# Mutating a minibinder against an acyl carrier protein

A lone tryptophan sits in a short helix of this acyl carrier protein from Pseudomonadota, with hydrophobic neighbours close by and acidic side chains around the edges. A helical minibinder of 94 residues was designed against that surface.

Target sequence: MRNDNGDMPSKDQVIETVLDILVRITGLDEREQLSGATNPAKDLHVDTDDLSVFIAEVERHFHIDAPQVEWFGIDGTIESVSSLVLRHLSK

Starting binder: SVLERLERAFERAVEEFLEEYGGEVSEEDVRELTERIKEILREKAEKVEKLSEKRIEEVEEGFNLIFELFLESKNVEEVADKFDFGLIVAIYRN

The predicted pose of the binder on its target:
Amino acid sequence: MRNDNGDMPSKDQVIETVLDILVRITGLDEREQLSGATNPAKDLHVDTDDLSVFIAEVERHFHIDAPQVEWFGIDGTIESVSSLVLRHLSK
Amino acid sequence: SVLERLERAFERAVEEFLEEYGGEVSEEDVRELTERIKEILREKAEKVEKLSEKRIEEVEEGFNLIFELFLESKNVEEVADKFDFGLIVAIYRN
Repeated sequence: MRNDNGDMPSKDQVIETVLDILVRITGLDEREQLSGATNPAKDLHVDTDDLSVFIAEVERHFHIDAPQVEWFGIDGTIESVSSLVLRHLSK
Repeated sequence: SVLERLERAFERAVEEFLEEYGGEVSEEDVRELTERIKEILREKAEKVEKLSEKRIEEVEEGFNLIFELFLESKNVEEVADKFDFGLIVAIYRN
């Protein structure tokens, strides 16, 4: 996905979008307390079913299909998910 | 079962890892990592048992990355958390 300028989105822009997806999927009330450092599973106790939907929606929104091995390489923070997304947007 | 297959595959991978890198790592930490990986698999057993052959193979390939991450960090909890997240993704893709 590209921003209005046709350029790759910034990491911050991807983070904001990924956080918006998380809030939509989970129904969390406190959007402003979330950041790239947030780990949904560890910090917010988001269960496996909701995490699965979250990741599916992230991939669908950005039109990416990252190799499974890359998902094993990240720690599950919003920043790590966003970095993975950004790496695959140029493909 | 798929759970038993993955546990045995991880144990075989641990044995190979220790043969090559046993002098560079704490065997006690490797044992702790093994128990944490098994706990993660067992926690998600119902969904793990439904994994297709392709997803099982992808999880097994992930074991090699787990050992690379452990060599770098020497941190059992950090590596186990990464495996946990990757397993969730494999389950969703199934």

Every structure and binding outcome here is a computed prediction, with no assay behind it.

The binder's fourth helix lay across the target's Ile55 and Trp71, flanked by its second and third helices. Each step made one mutation in the best design so far, and only predicted improvements were carried forward.

## Step 1: D81L

The predicted verdict on D81L was essentially unchanged binding. Asp81, on the binder's fourth helix, had formed a salt bridge with the target's Lys42. Leucine gave up the charge pairing but still leaned on Lys42 and also reached Asp75, which may have compensated.

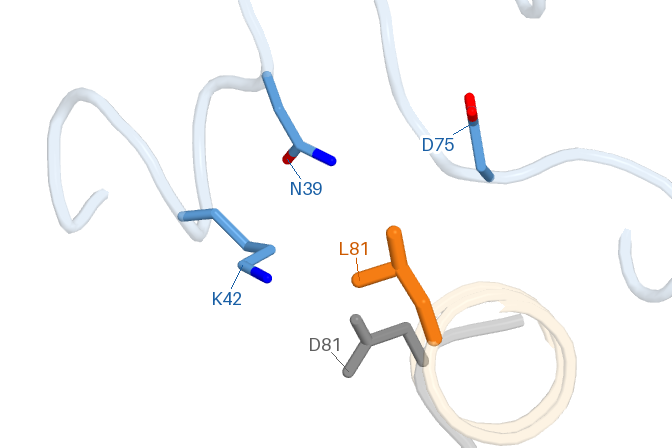
D81L beside the target's Asn39, Lys42 and Asp75, with the old side chain gray, the new one orange and target residues blue. In every panel, a dashed line is a polar contact in that particular model; only those that persist from model to model count as bonds in the text.

## Step 2: K44Q

Once K44Q was introduced, the design became a tighter binder in the predictions. Lys44, on the second helix, had only grazed the target's Thr48, whereas glutamine hydrogen-bonded to it. A neutral amide can donate or accept such a bond, which plausibly suits a threonine. The mutation was kept.

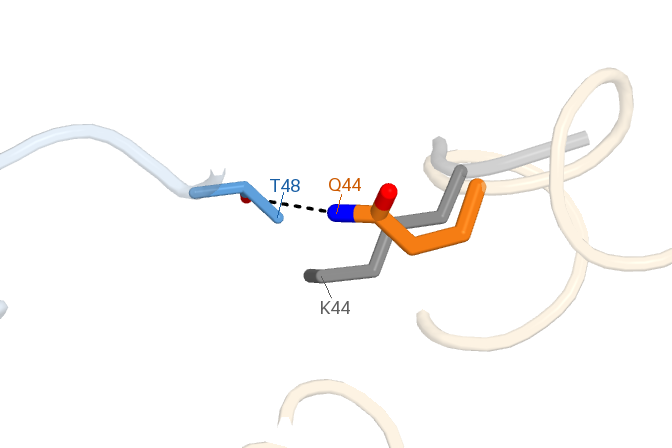
K44Q next to the target's Thr48.

## Step 3: K82N

The computed consequence of K82N was preserved binding. Lys82, on the fourth helix, had rested against the target's loop at Ile74 and Asp75, which the shorter asparagine only brushed. The binder's Ala90 picked up a contact with the target's Gln68, possibly offsetting the loss.

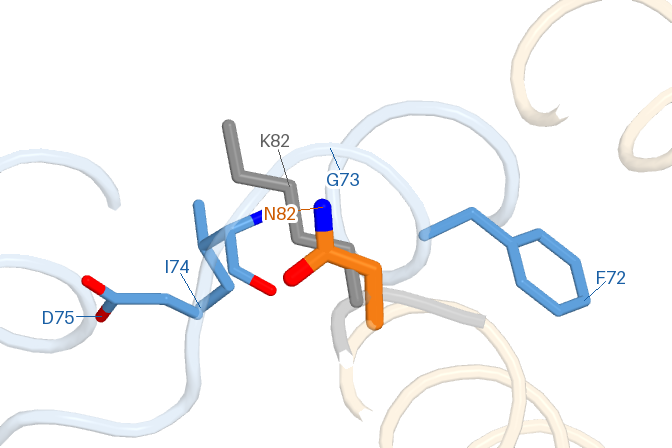
K82N and the target's Phe72, Gly73, Ile74 and Asp75.

## Step 4: R93Y

For R93Y, the predicted verdict was greatly reduced binding. Arg93, at the end of the fourth helix, had made salt bridges with the target's Glu59 and Asp65 and a hydrogen bond to the backbone of Ala66. The tyrosine variant could not be placed reliably, so its contacts are unknown, but a neutral ring cannot supply those salt bridges.

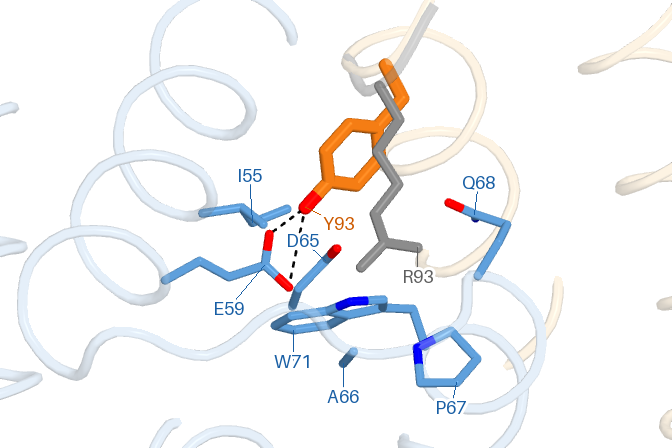
R93Y among target residues including Glu59, Asp65 and Ala66.

## Step 5: R93K

With R93K in place, the design became a weaker binder in the model. Lysine kept the salt bridges to the target's Glu59 and Asp65 and the bond to Ala66, and the binder's Ala90 gained a backbone hydrogen bond to Gln68. Those contacts do not explain the decline. Arginine's broad, flat tip may bridge several partners better than a single amine.

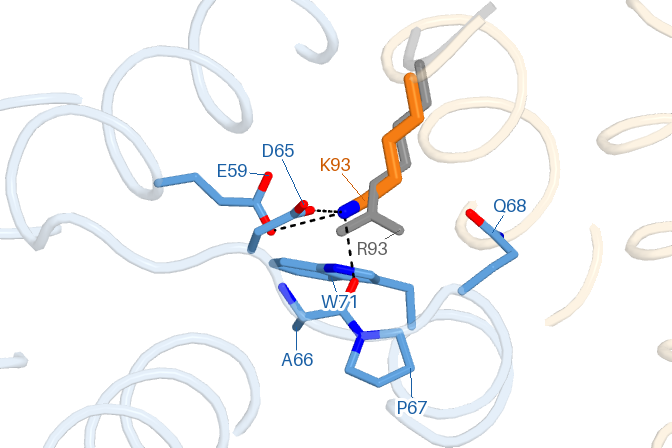
R93K with the target's Glu59, Asp65, Ala66 and their neighbours.

## Step 6: Y92A

The predicted consequence of Y92A was greatly strengthened binding. Tyr92, on the fourth helix, had covered the target's Ser52, Ile55 and Ala56 and hydrogen-bonded to Glu59. Alanine touched only Ser52, but the binder's neighbouring Arg93 gained a hydrogen bond to the target's Gln68.

The bulky ring may have kept the helix from settling, so a well-connected residue can still be a poor fit. Ala92 joined Gln44 in the best design so far.

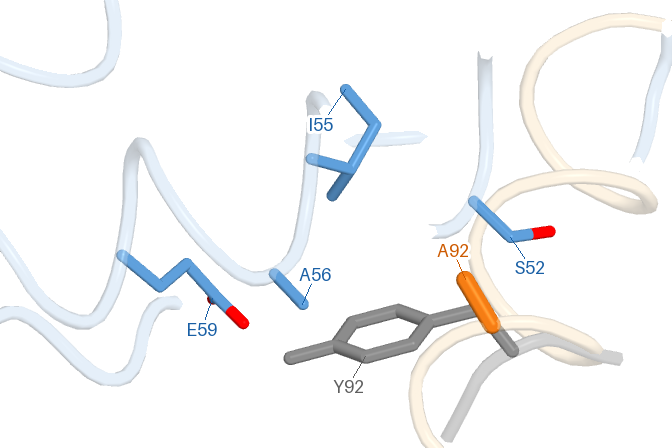
Y92A facing the target's Ser52, Ile55, Ala56 and Glu59.

## Step 7: R93Y

The computed verdict on R93Y, now alongside Ala92, was sharply reduced binding. Tyrosine touched and hydrogen-bonded to the target's Glu59. Gone were arginine's salt bridges, its bonds to Ala66 and Gln68, and its contact with Trp71. Shrinking the neighbour apparently did not make a ring an adequate substitute.

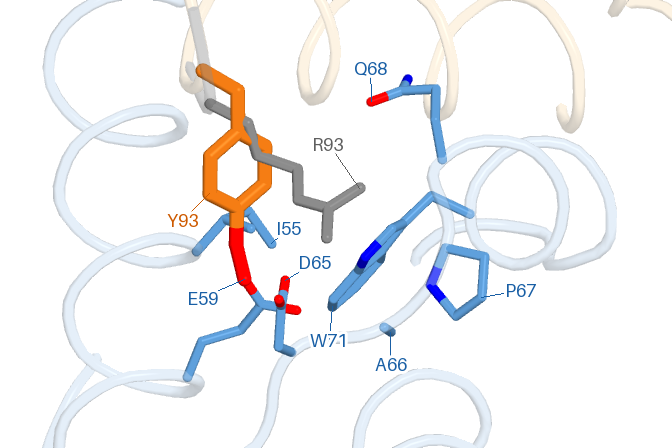
R93Y near the target's Glu59, Asp65, Ala66, Gln68 and Trp71.

## Step 8: K82N

Once K82N was introduced into this newer design, it was predicted to bind neither more tightly nor more weakly. Lysine had lain along the target's Gly73, Ile74 and Asp75, while asparagine skimmed them. The positive charge seemed dispensable, and Lys82 stayed only because nothing was gained.

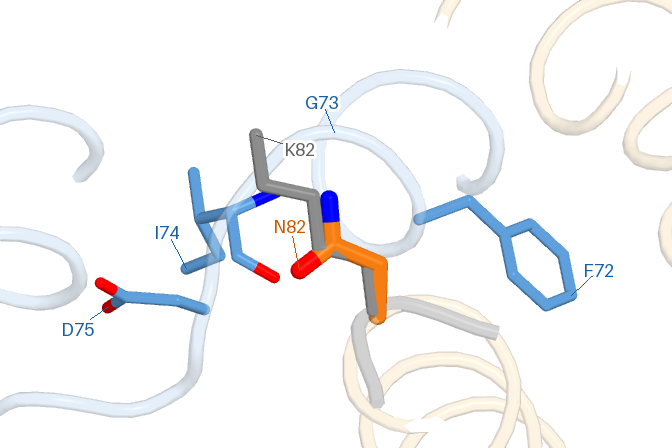
K82N along the target's stretch from Phe72 to Asp75.

## Step 9: K47Y

The modelled consequence of K47Y was strengthened binding. Lys47, on the second helix, had formed a salt bridge with the target's Asp49. Tyrosine hydrogen-bonded to that residue instead and laid its ring against Thr48, probably a better bargain than an exposed charge pair.

Elsewhere, the binder's Phe85 reached the target's Asp75 and Ala92 reached Ile55, while Ile88 lost touch with Thr48. Tyr47 was carried forward.

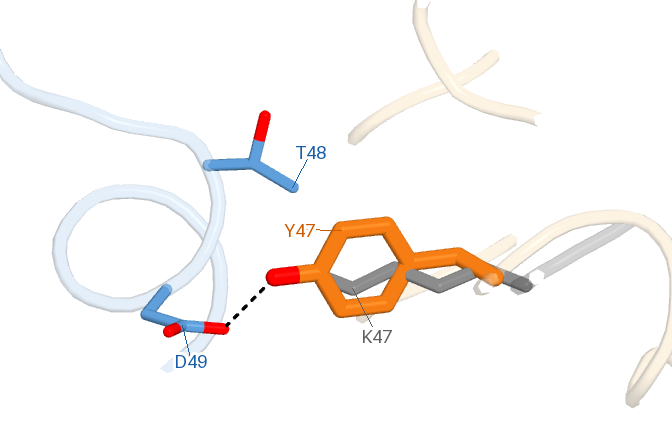
K47Y beside the target's Thr48 and Asp49.

## Step 10: L87D

The verdict on L87D was a large predicted drop in binding. Leucine and aspartate alike made only glancing contact with the target's Phe72 from the fourth helix. Farther off, the binder's Gln44 no longer nestled against Thr48, and Tyr47 lost its bond to Asp49. Leu87 may support the binder's own core, where a charge could disturb how the helices sit.

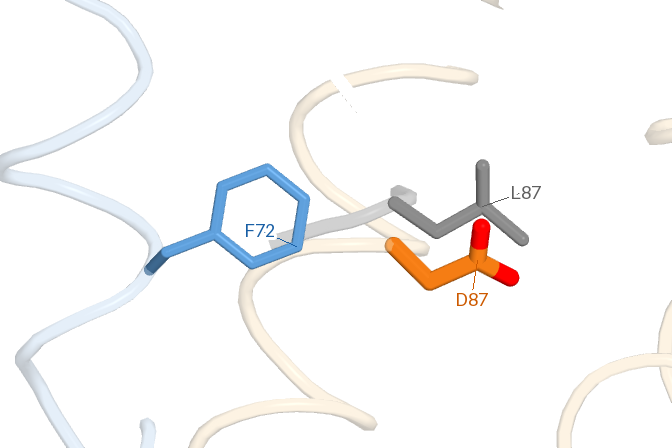
L87D near the target's Phe72.

## Step 11: D81E

After D81E, the design was expected to bind about as tightly as before. Glutamate still touched the target's Lys42 but traded the salt bridge for a hydrogen bond to Asn39. Together with the leucine result, this suggested that the bridge was replaceable.

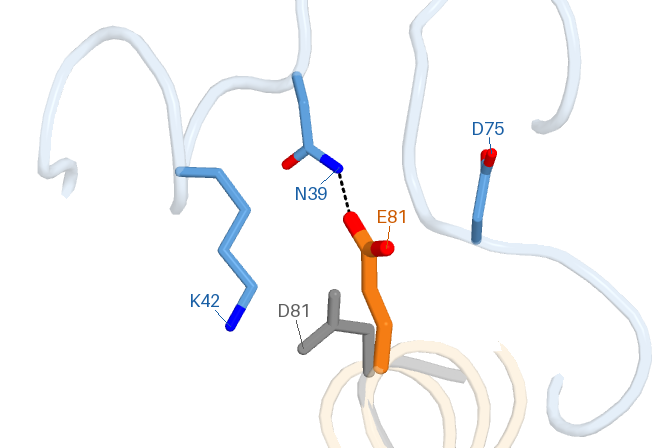
D81E with the target's Asn39, Lys42 and Asp75.

## Step 12: F83R

The predicted consequence of F83R was severely weakened binding. Phe83, on the fourth helix, had pressed against the target's Phe72. No trustworthy arrangement of the complex emerged with arginine, so the cause is uncertain, though a charged side chain is a poor stand-in for one greasy ring meeting another.

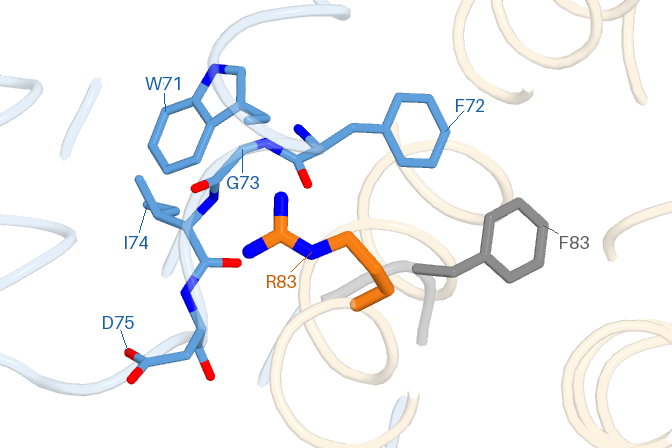
F83R, laid onto the earlier design's pose, near the target's Trp71 to Asp75.

## Step 13: E58I

The modelled verdict on E58I was reduced binding. On the third helix, isoleucine touched the target's Gln68 just as glutamate had, but the binder's Val59 lost contact with Phe72. That loss is an incomplete explanation at best, and a branched hydrocarbon may simply suit the polar Gln68 less well.

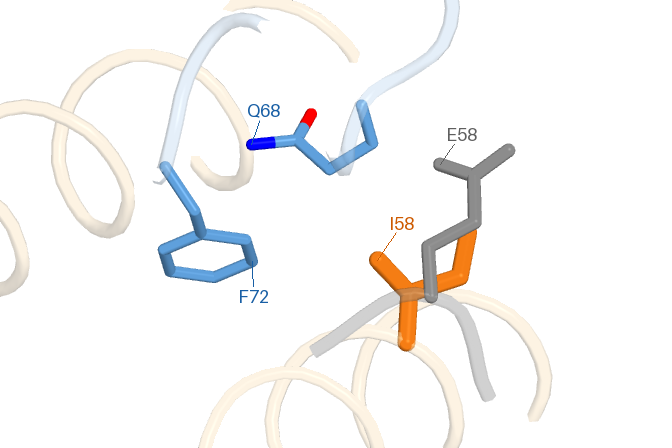
E58I with the target's Gln68 and Phe72.

## Step 14: L65F

Once L65F was made, the binder was neither tighter nor weaker in the predictions. Leu65, on the third helix, had sat against the target's Val69 and Phe72. Phenylalanine kept those partners and added Gly73, while the binder's Val59 came away from Phe72. The gain and loss may have cancelled.

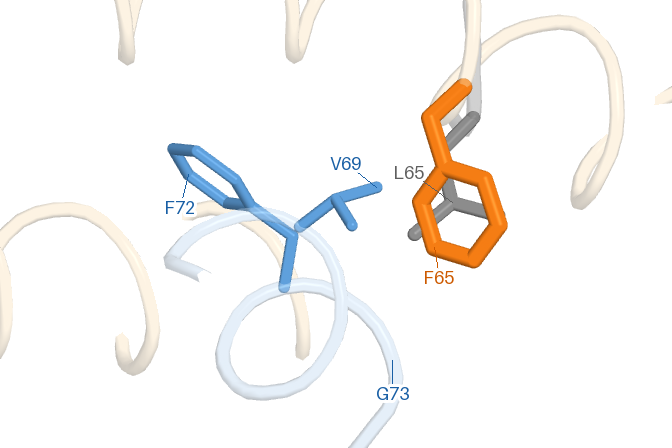
L65F against the target's Val69, Phe72 and Gly73.

## Step 15: K82A

The computed consequence of K82A was weakened binding. Lysine had run along the target's Gly73, Ile74 and Asp75, but alanine scarcely reached Phe72 and Ile74, and the binder's Phe85 lost Asp75. Since asparagine had been tolerated in earlier designs, this position may need some length or polarity more than a charge.

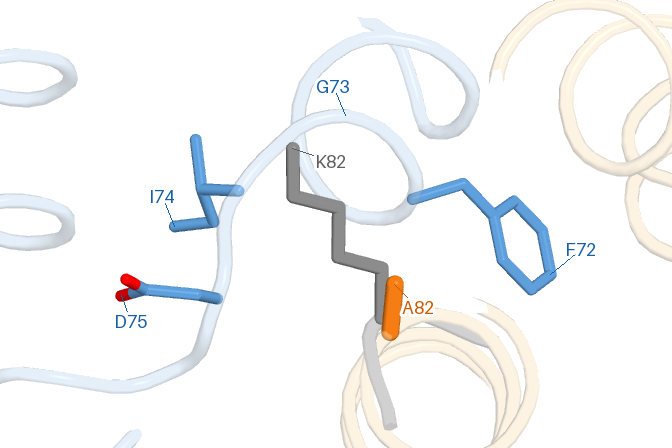
K82A beside the target's Phe72, Gly73, Ile74 and Asp75.

## Step 16: V89I

The predicted verdict on V89I was much reduced binding. Isoleucine met the target's Ile55 and Trp71 from the fourth helix, as valine had. However, the binder's Phe85 lost Asp75 and Ala92 lost Ile55, a turn away on either side. One extra carbon in a snug spot probably propped the helix away from the target.

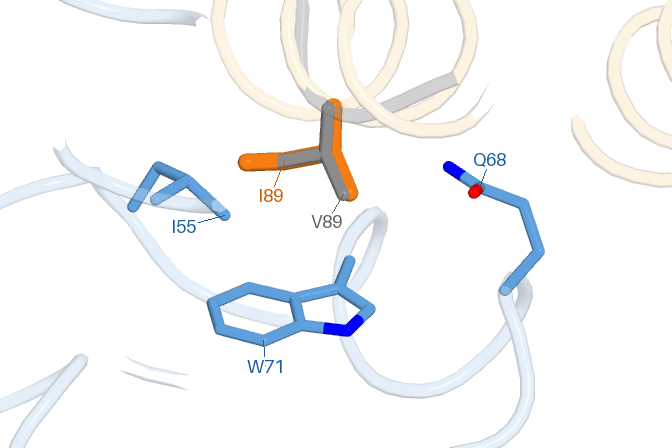
V89I among the target's Ile55, Gln68 and Trp71.

## Step 17: L65Y

With L65Y introduced, the design was predicted to bind much as before. Like phenylalanine, tyrosine retained leucine's contacts with the target's Val69 and Phe72 and reached Gly73, while the binder's Val59 lost Phe72. There seemed to be room for a ring, but no reward for it.

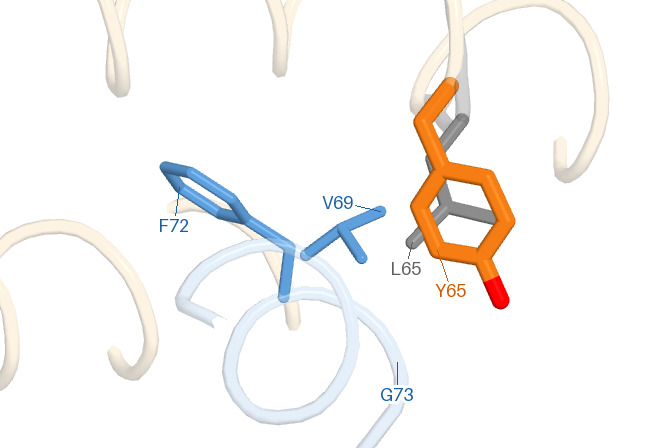
L65Y facing the target's Val69, Phe72 and Gly73.

## Step 18: F85I

The predicted consequence of F85I was greatly weakened binding. Phe85, on the fourth helix, had reached in among the target's Ile55, Trp71, Ile74, Asp75, Gly76 and Val81. Isoleucine held on to just Ile74 and Gly76. It was hydrophobic too, but apparently too short to fill the pocket.

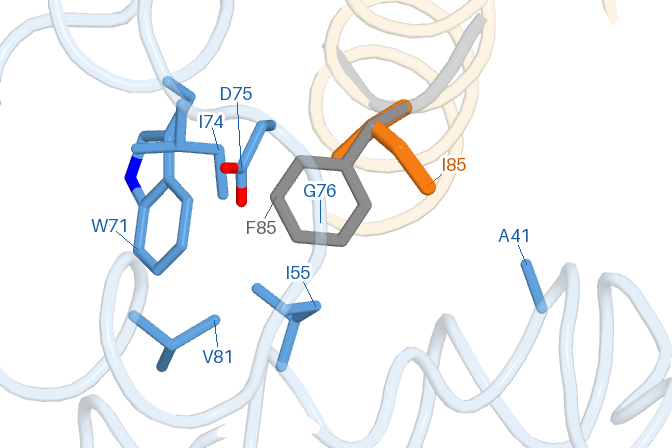
F85I among target residues including Ile55, Trp71, Ile74, Gly76 and Val81.

## The final design

The best design overall carried K44Q, Y92A and K47Y. It had a confidently modelled interface and was predicted to bind far better than the starting design.

Final binder: SVLERLERAFERAVEEFLEEYGGEVSEEDVRELTERIKEILREQAEYVEKLSEKRIEEVEEGFNLIFELFLESKNVEEVADKFDFGLIVAIARN

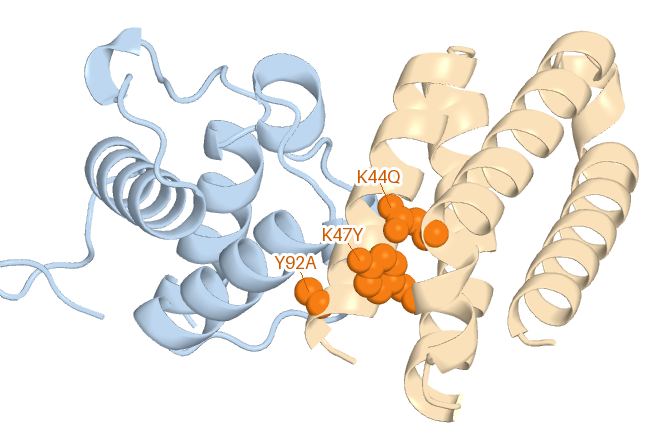
The final complex, with the target pale blue, the binder pale orange and the side chains that differ from the start as orange spheres.

## What this target wants

The predictions favor a fourth helix fitted closely to the target's Ile55 and Trp71, with a large ring at binder position 85, valine at 89 and a small residue at 92. They also favor phenylalanine at 83 against the target's Phe72, and arginine at 93 to gather Glu59, Asp65, Ala66 and Gln68. On the second helix, neutral hydrogen-bonding side chains, Gln44 and Tyr47, suited the target's Thr48 and Asp49 better than lysines.

Binder position 81 tolerated leucine or glutamate, 65 tolerated aromatic rings, and 82 tolerated asparagine. The predictions argue against extra bulk at 89 or 92, smaller side chains such as isoleucine at 85 or alanine at 82, arginine at 83, aspartate at 87, isoleucine at 58, and replacing Arg93, even with lysine.